Scientist: What is the target, and where does the binder sit?

Colleague: It is a glyoxalase-like domain-containing protein from the Terrabacteria group. The binder, a nanobody, covers a site of strands, helices and loops that mixes aromatic and charged side chains. All the complexes here are computer models, and the binding outcomes are predicted from them, not measured.

Scientist: The target sequence is: MQIVLDAQDTQRLATFWAAALADRGYRLPTPPDGAPDWPTWLRAQGVPEEQWGAGFALDNDDPAQPRLYLQRVPEGKTTKNRVHLDLLAGGGAGVPLPEQEQRVDAAVERLVAAGAVLVERRTELGVHWAVLLDPEGNEFCA

The starting nanobody is: EVQLVESGGGVVQPGGSLRLSCVASRIDVDRNIMAWYRQTPGNQRDWLATIMFRETKLYADSVKGRFTVSRDNAKNTVYLQMNSLRPEDTALYYCRDFDNSYWGQGTLVTVSS

Computed backbone of the complex, before any changes:
């Protein structure tokens, strides 16, 4: 299975999600042929610069982890996401609530430093989490 | 070992059409970024077209509107439909796994009157 995110700026969003999911082994891909960066390699291939951002995949060496692909689309976000990622930063109901809050606070600090926007914190049925926006305003939980 | 085998090259008159095929083994064409390149004698291989996930297709300006890349996942095959061929399209055409260094052997296209 592959997860696809629509993005207006695939490089910006890929950079954020690589940082956000680094602890799960996701990272930005390395360009082929020993090139120092993707712009250098793409230019050497003759790919027009306006096409460089058409898509990015995040690498993960664990074959059990789904590929995460960012696909460029012309339209921006206009309504609430119908699907979002949950990073499960608090560890779930089996973790004492004060510890969940501490873990969520640490995750929020890291994610905001990477470019996320905190929307709210919630506690329901002994579970604590945060709602955030990625750099393109897509909702996700931590 | 990854193998890419191109076919469908031949001799055609200007304004004609050809369809090239690239059959892949040991990779899935629907899970990899696949590309077509061409090479004239004494020159580097030039990028022509790329087919990405979700049918995103990229084209070099020199072929846009005349060439179409596509794939058949059931046959694990990538195609290059070439229309309105010109003498300058004469070249050896290669299929490539775009992110890696896996290449086919090439198929020759000659456009001459």

Numbering runs sequentially along each chain, not by an antibody scheme. In the binder's CDR1, R31 hydrogen-bonds through its backbone to target R67. What does R31V do?

Colleague: It is predicted to impair binding. The variant has no reliable placement on the target. Valine keeps the same backbone atoms, so perhaps its short, branched side chain changes the loop's shape.

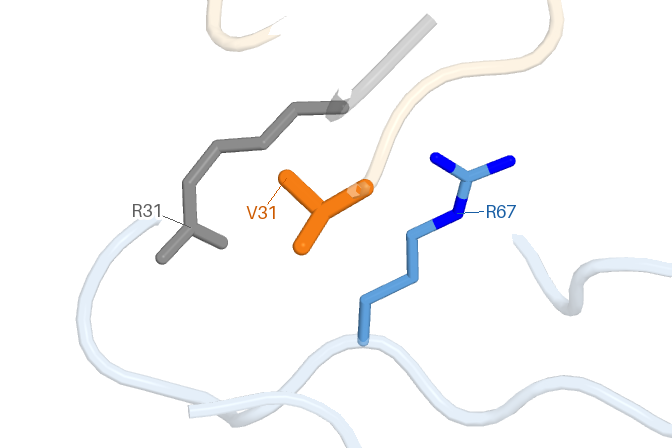
R31V beside target R67, with the old side chain gray, the new one orange and the target's residues blue. Here and below, any dashes link polar atoms that lie close in one sampled model; the description keeps to bonds found in a majority of the models.

Scientist: In CDR2, binder F53 rests against target R67 and Y69. What about F53W?

Colleague: Predicted affinity rises, making this the running best. The binder shifts, and the tryptophan meets target P29, W38, G55, F56, A57 and Y69. Its larger ring probably fills this mostly nonpolar patch more completely. Binder I33 also gains target P32 and W38, while some contacts go, including binder R31's backbone bond.

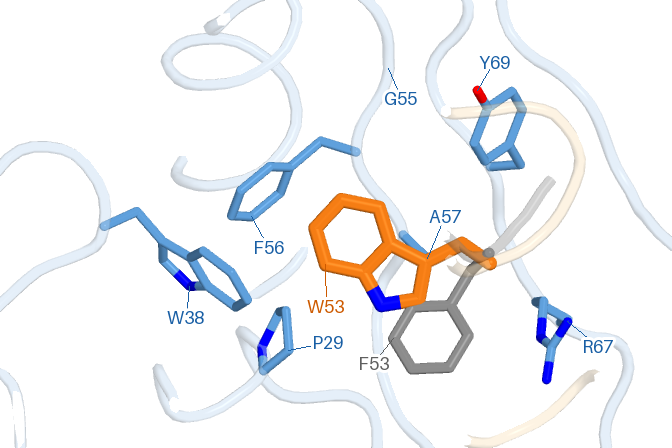
F53W among target P29, W38, F56, R67 and Y69, with the old binder laid onto the new pose.

Scientist: Now binder D30 makes a backbone hydrogen bond to target R67. How does D30T fare?

Colleague: Predicted binding is far weaker, with no dependable pose. The aspartate may shape the loop or offer a favorable charge near that arginine.

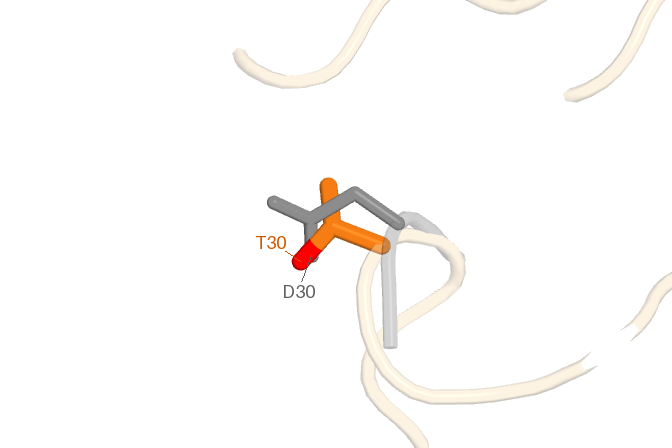
D30T laid onto the earlier pose, with no target residue close enough to draw.

Scientist: Binder E55 lies against target Y69. What happens with E55A?

Colleague: It is expected to enhance affinity and joins F53W in the running best. Alanine only grazes Y69, but binder T56 gains contact with target A54, and a close approach between the positive charges of binder R71 and target R67 disappears. Removing glutamate may spare the cost of burying a charge against a ring.

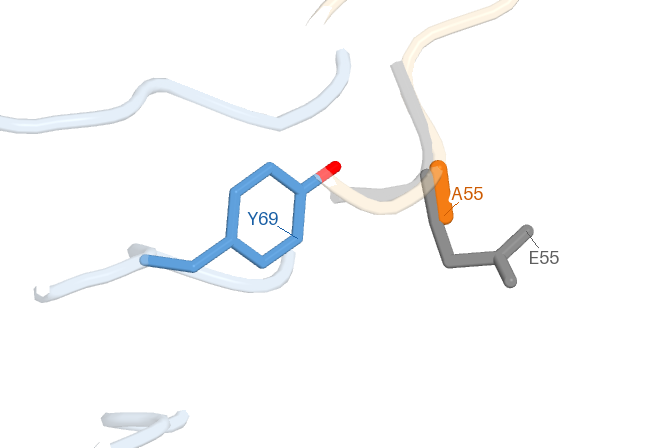
E55A beside target Y69.

Scientist: Binder W53 spans the patch around target W38, F56 and Y69. What if W53F restores the original residue?

Colleague: Predicted affinity falls sharply, and the binder's position becomes uncertain. Aromatic character alone seems insufficient here, so the ring's size probably matters.

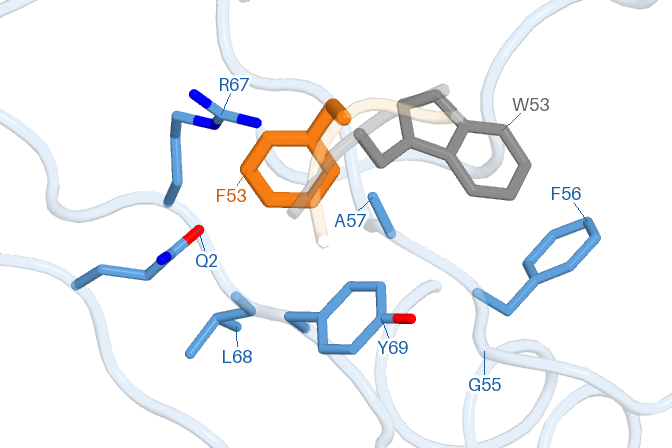
W53F laid onto the earlier pose, near target G55, F56, A57, R67 and Y69.

Scientist: And W53A, at that same patch?

Colleague: It is predicted to impair binding severely. No clear pose emerges, presumably because a methyl group leaves most of the tryptophan's space empty.

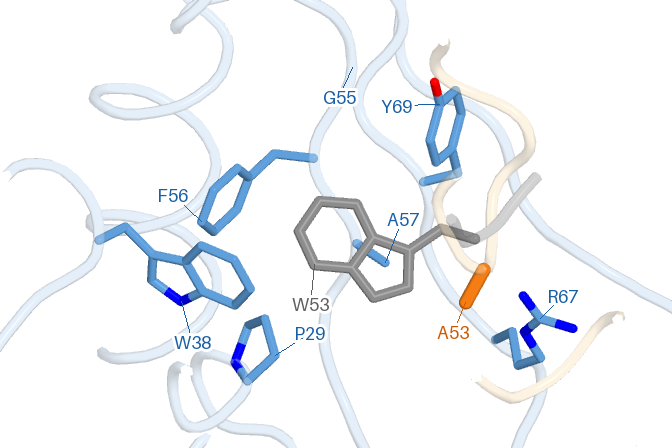
W53A laid onto the earlier pose, near target P29, W38, F56 and Y69.

Scientist: Binder Y59 hydrogen-bonds through its backbone to target Q51. What does Y59L do?

Colleague: Predicted binding is weaker. That bond survives, so the contacts don't explain the loss.

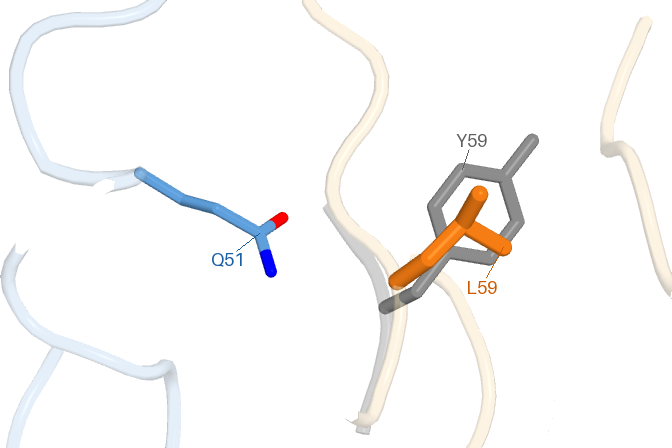
Y59L beside target Q51.

Scientist: Next door, binder L58 touches target V47 and Q51. What about L58W?

Colleague: It is expected to reduce affinity greatly. Tryptophan keeps both contacts, reaches target W38, W41 and L42, and hydrogen-bonds to Q51's backbone. However, binder I33, W47 and F98 lose their respective contacts with target W38, G46 and Q45. The bulky ring may make room for itself at their expense.

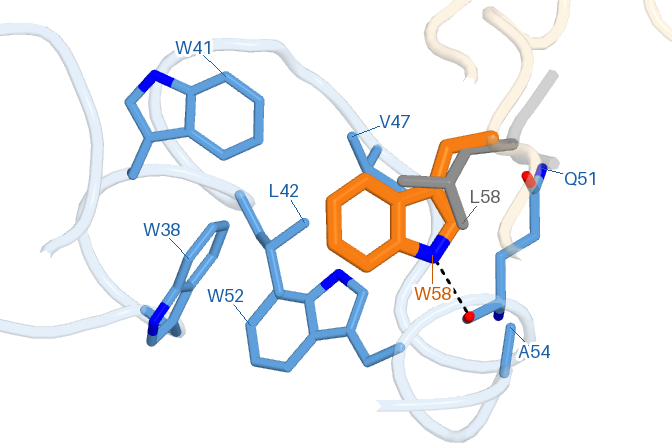
L58W among target W38, W41, L42, V47 and Q51.

Scientist: Binder R54 lies along target Q2, V4 and Y69 and hydrogen-bonds to Q71. How does R54K compare?

Colleague: Predicted affinity is about unchanged, and the running best keeps arginine. Lysine preserves the packing without the hydrogen bond, suggesting that this bond contributes little.

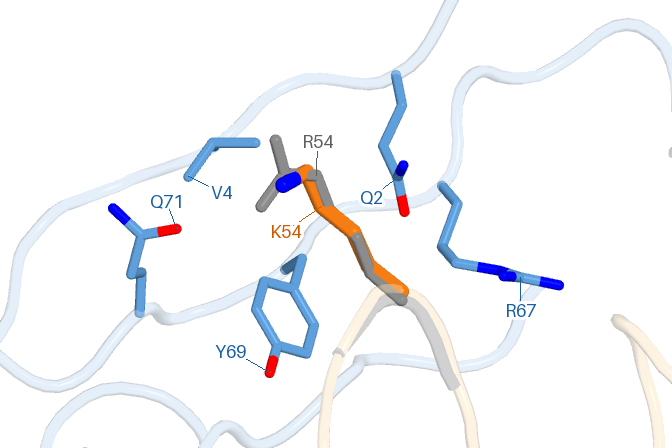
R54K near target Q2, V4, Y69 and Q71.

Scientist: Binder T56 touches target A54 and hydrogen-bonds to target G55's backbone and to Y69. What comes of T56I?

Colleague: Predicted affinity falls. Isoleucine sits against target A54 and G55, but the hydrogen bonds vanish. Binder M52 also loses target W38, although binder D30 gains a salt bridge to target R67. Nonpolar contact probably cannot replace the bonds that threonine and its hydroxyl provide.

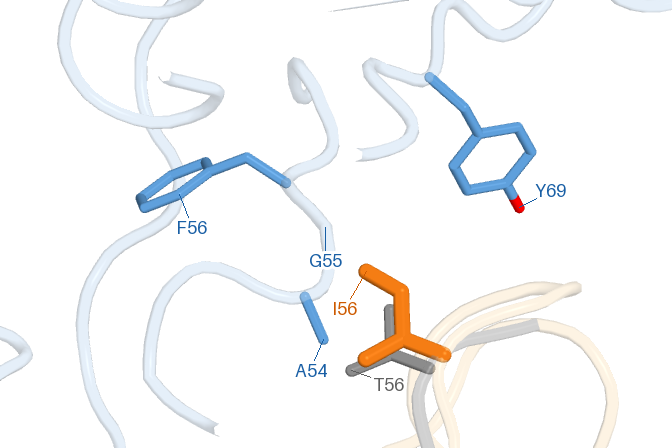
T56I among target A54, G55, F56 and Y69.

Scientist: Binder K57 only brushes target Q51. What does K57E do?

Colleague: Predicted binding is much weaker, and the variant cannot be placed reliably. That light contact doesn't explain it, though losing the positive charge might be unfavorable against a target rich in acidic residues.

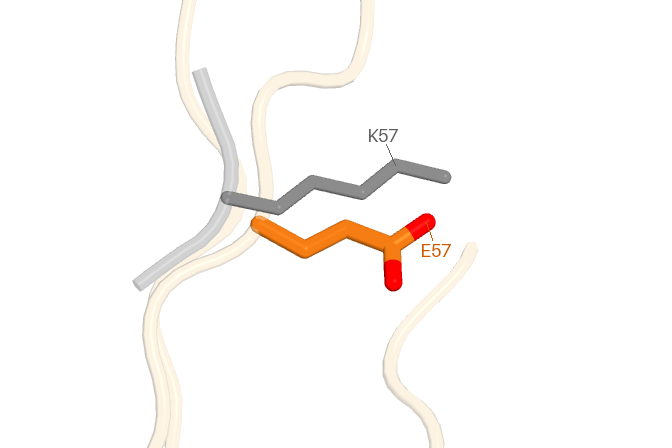
K57E, with no target residue close enough to draw.

Scientist: Back at binder W53, against target W38, F56 and Y69, what about W53I?

Colleague: Predicted affinity falls steeply, and the pose is in doubt. Isoleucine is nonpolar, but its compact, branched shape probably cannot cover what the broad, flat ring does.

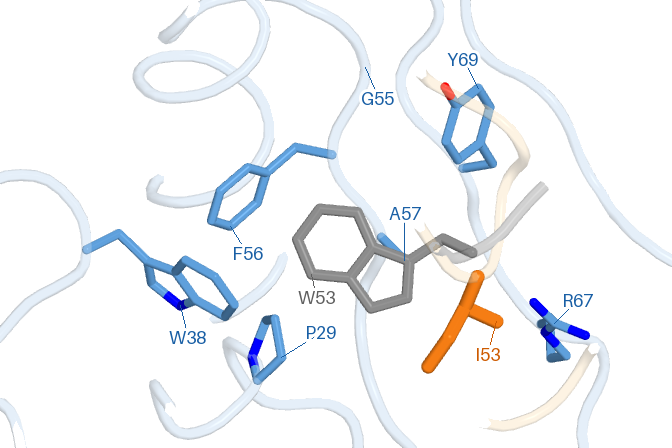
W53I laid onto the earlier pose, near target P29, W38, F56, R67 and Y69.

Scientist: And K57S, putting a neutral residue where the binder's lysine grazes target Q51?

Colleague: This mutation is expected to reduce affinity greatly, leaving no trustworthy pose. Serine and glutamate both fare poorly, so lysine's positive charge or its length may matter in a way the contacts don't show.

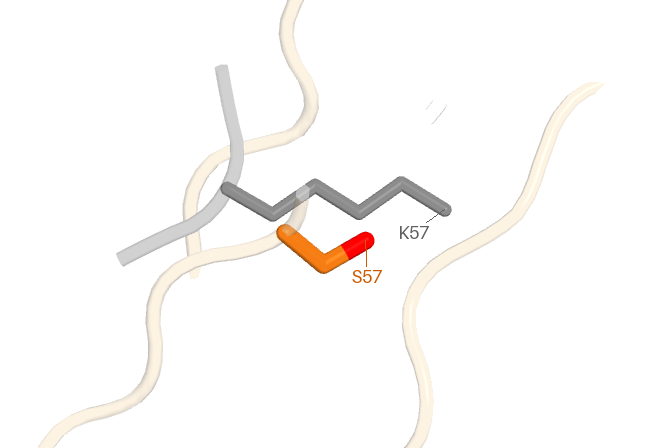
K57S, with no target residue near enough to appear.

Scientist: In the running best, binder R31 has no consistent target contact. What happens with R31W?

Colleague: Predicted affinity rises greatly, and the mutation is carried forward with F53W and E55A. The tryptophan lies against target A57 and R67. Binder D30 gains a salt bridge to R67 and binder F98 gains target D33, while binder I33 loses target W38. A broad aromatic face probably suits the target's arginine better than another positive charge does, and it offers surface that valine lacks.

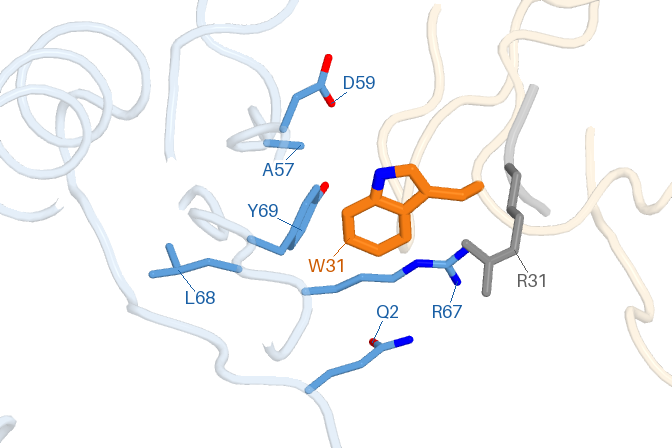
R31W near target A57, D59, R67 and Y69.

Scientist: With binder W31 against target A57 and R67, what does W31D do?

Colleague: It is predicted to impair binding severely. Aspartate forms a salt bridge with R67, but the ring's packing is gone and binder F98 loses target D33. Charge pairing apparently cannot replace that broad contact.

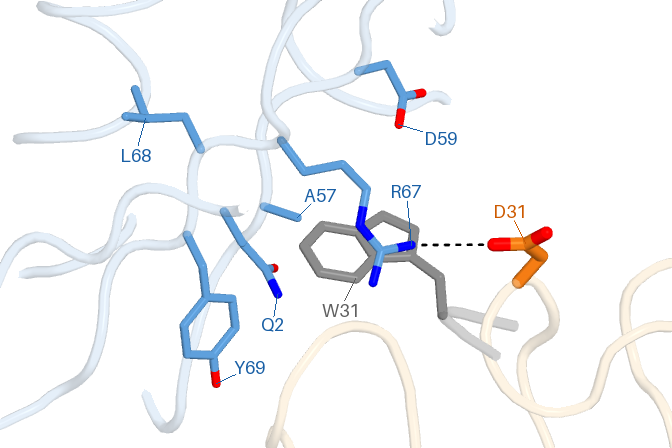
W31D near target A57, D59, R67 and Y69.

Scientist: Binder W53 still covers the patch around target W38, F56 and Y69. How does W53I fare with binder W31 present?

Colleague: Predicted binding is far weaker, with no settled pose. The CDR1 tryptophan seemingly cannot compensate for losing this one.

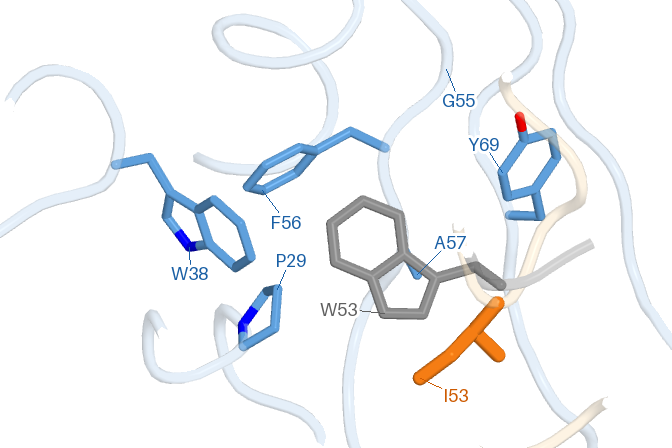
W53I laid onto the earlier pose, near target P29, W38, F56 and Y69.

Scientist: Binder T56 now touches target A54 and G55 and still hydrogen-bonds to G55 and Y69. What does T56I do in this setting?

Colleague: Predicted affinity falls sharply. Isoleucine contacts all three residues but makes none of the hydrogen bonds, and binder M52 again loses target W38. Despite some new contacts elsewhere, this position seems to need its polar interactions.

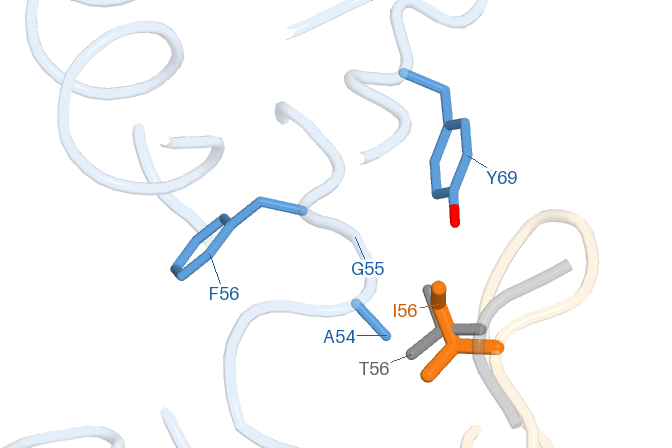
T56I beside target A54, G55, F56 and Y69.

Scientist: Which design comes out best overall?

Colleague: The one carrying R31W/F53W/E55A. Its predicted binding is far stronger than the starting nanobody's, and its interface is modelled with confidence.

Its sequence is: EVQLVESGGGVVQPGGSLRLSCVASRIDVDWNIMAWYRQTPGNQRDWLATIMWRATKLYADSVKGRFTVSRDNAKNTVYLQMNSLRPEDTALYYCRDFDNSYWGQGTLVTVSS

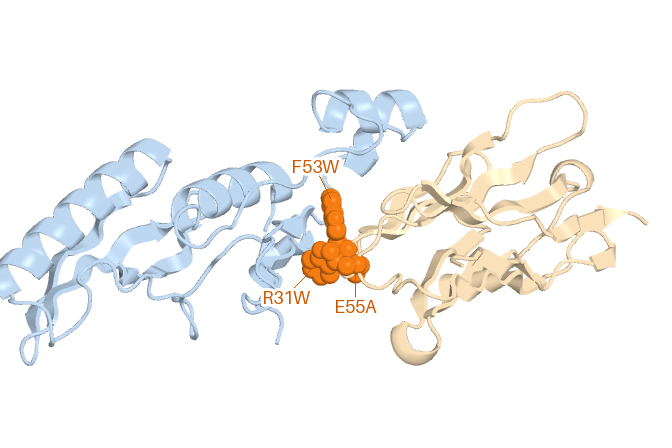
The final complex, with the target pale blue, the binder pale orange and the R31W/F53W/E55A side chains as orange spheres.

Scientist: So what does this target want from a binder?

Colleague: The predictions favor two binder tryptophans: W53 on the patch around target W38, F56 and Y69, and W31 against target A57 and R67. Around them, they favor aspartate at binder position 30 to pair with target R67, alanine over glutamate at 55, and threonine at 56 to hydrogen-bond with target G55 and Y69. Binder position 54 accepts arginine or lysine, while binder K57 and Y59 are best kept, for reasons the contacts leave unclear. They argue against smaller side chains at binder positions 31 and 53, a nonpolar replacement at 56, and extra bulk at 58, where new contacts come with losses elsewhere.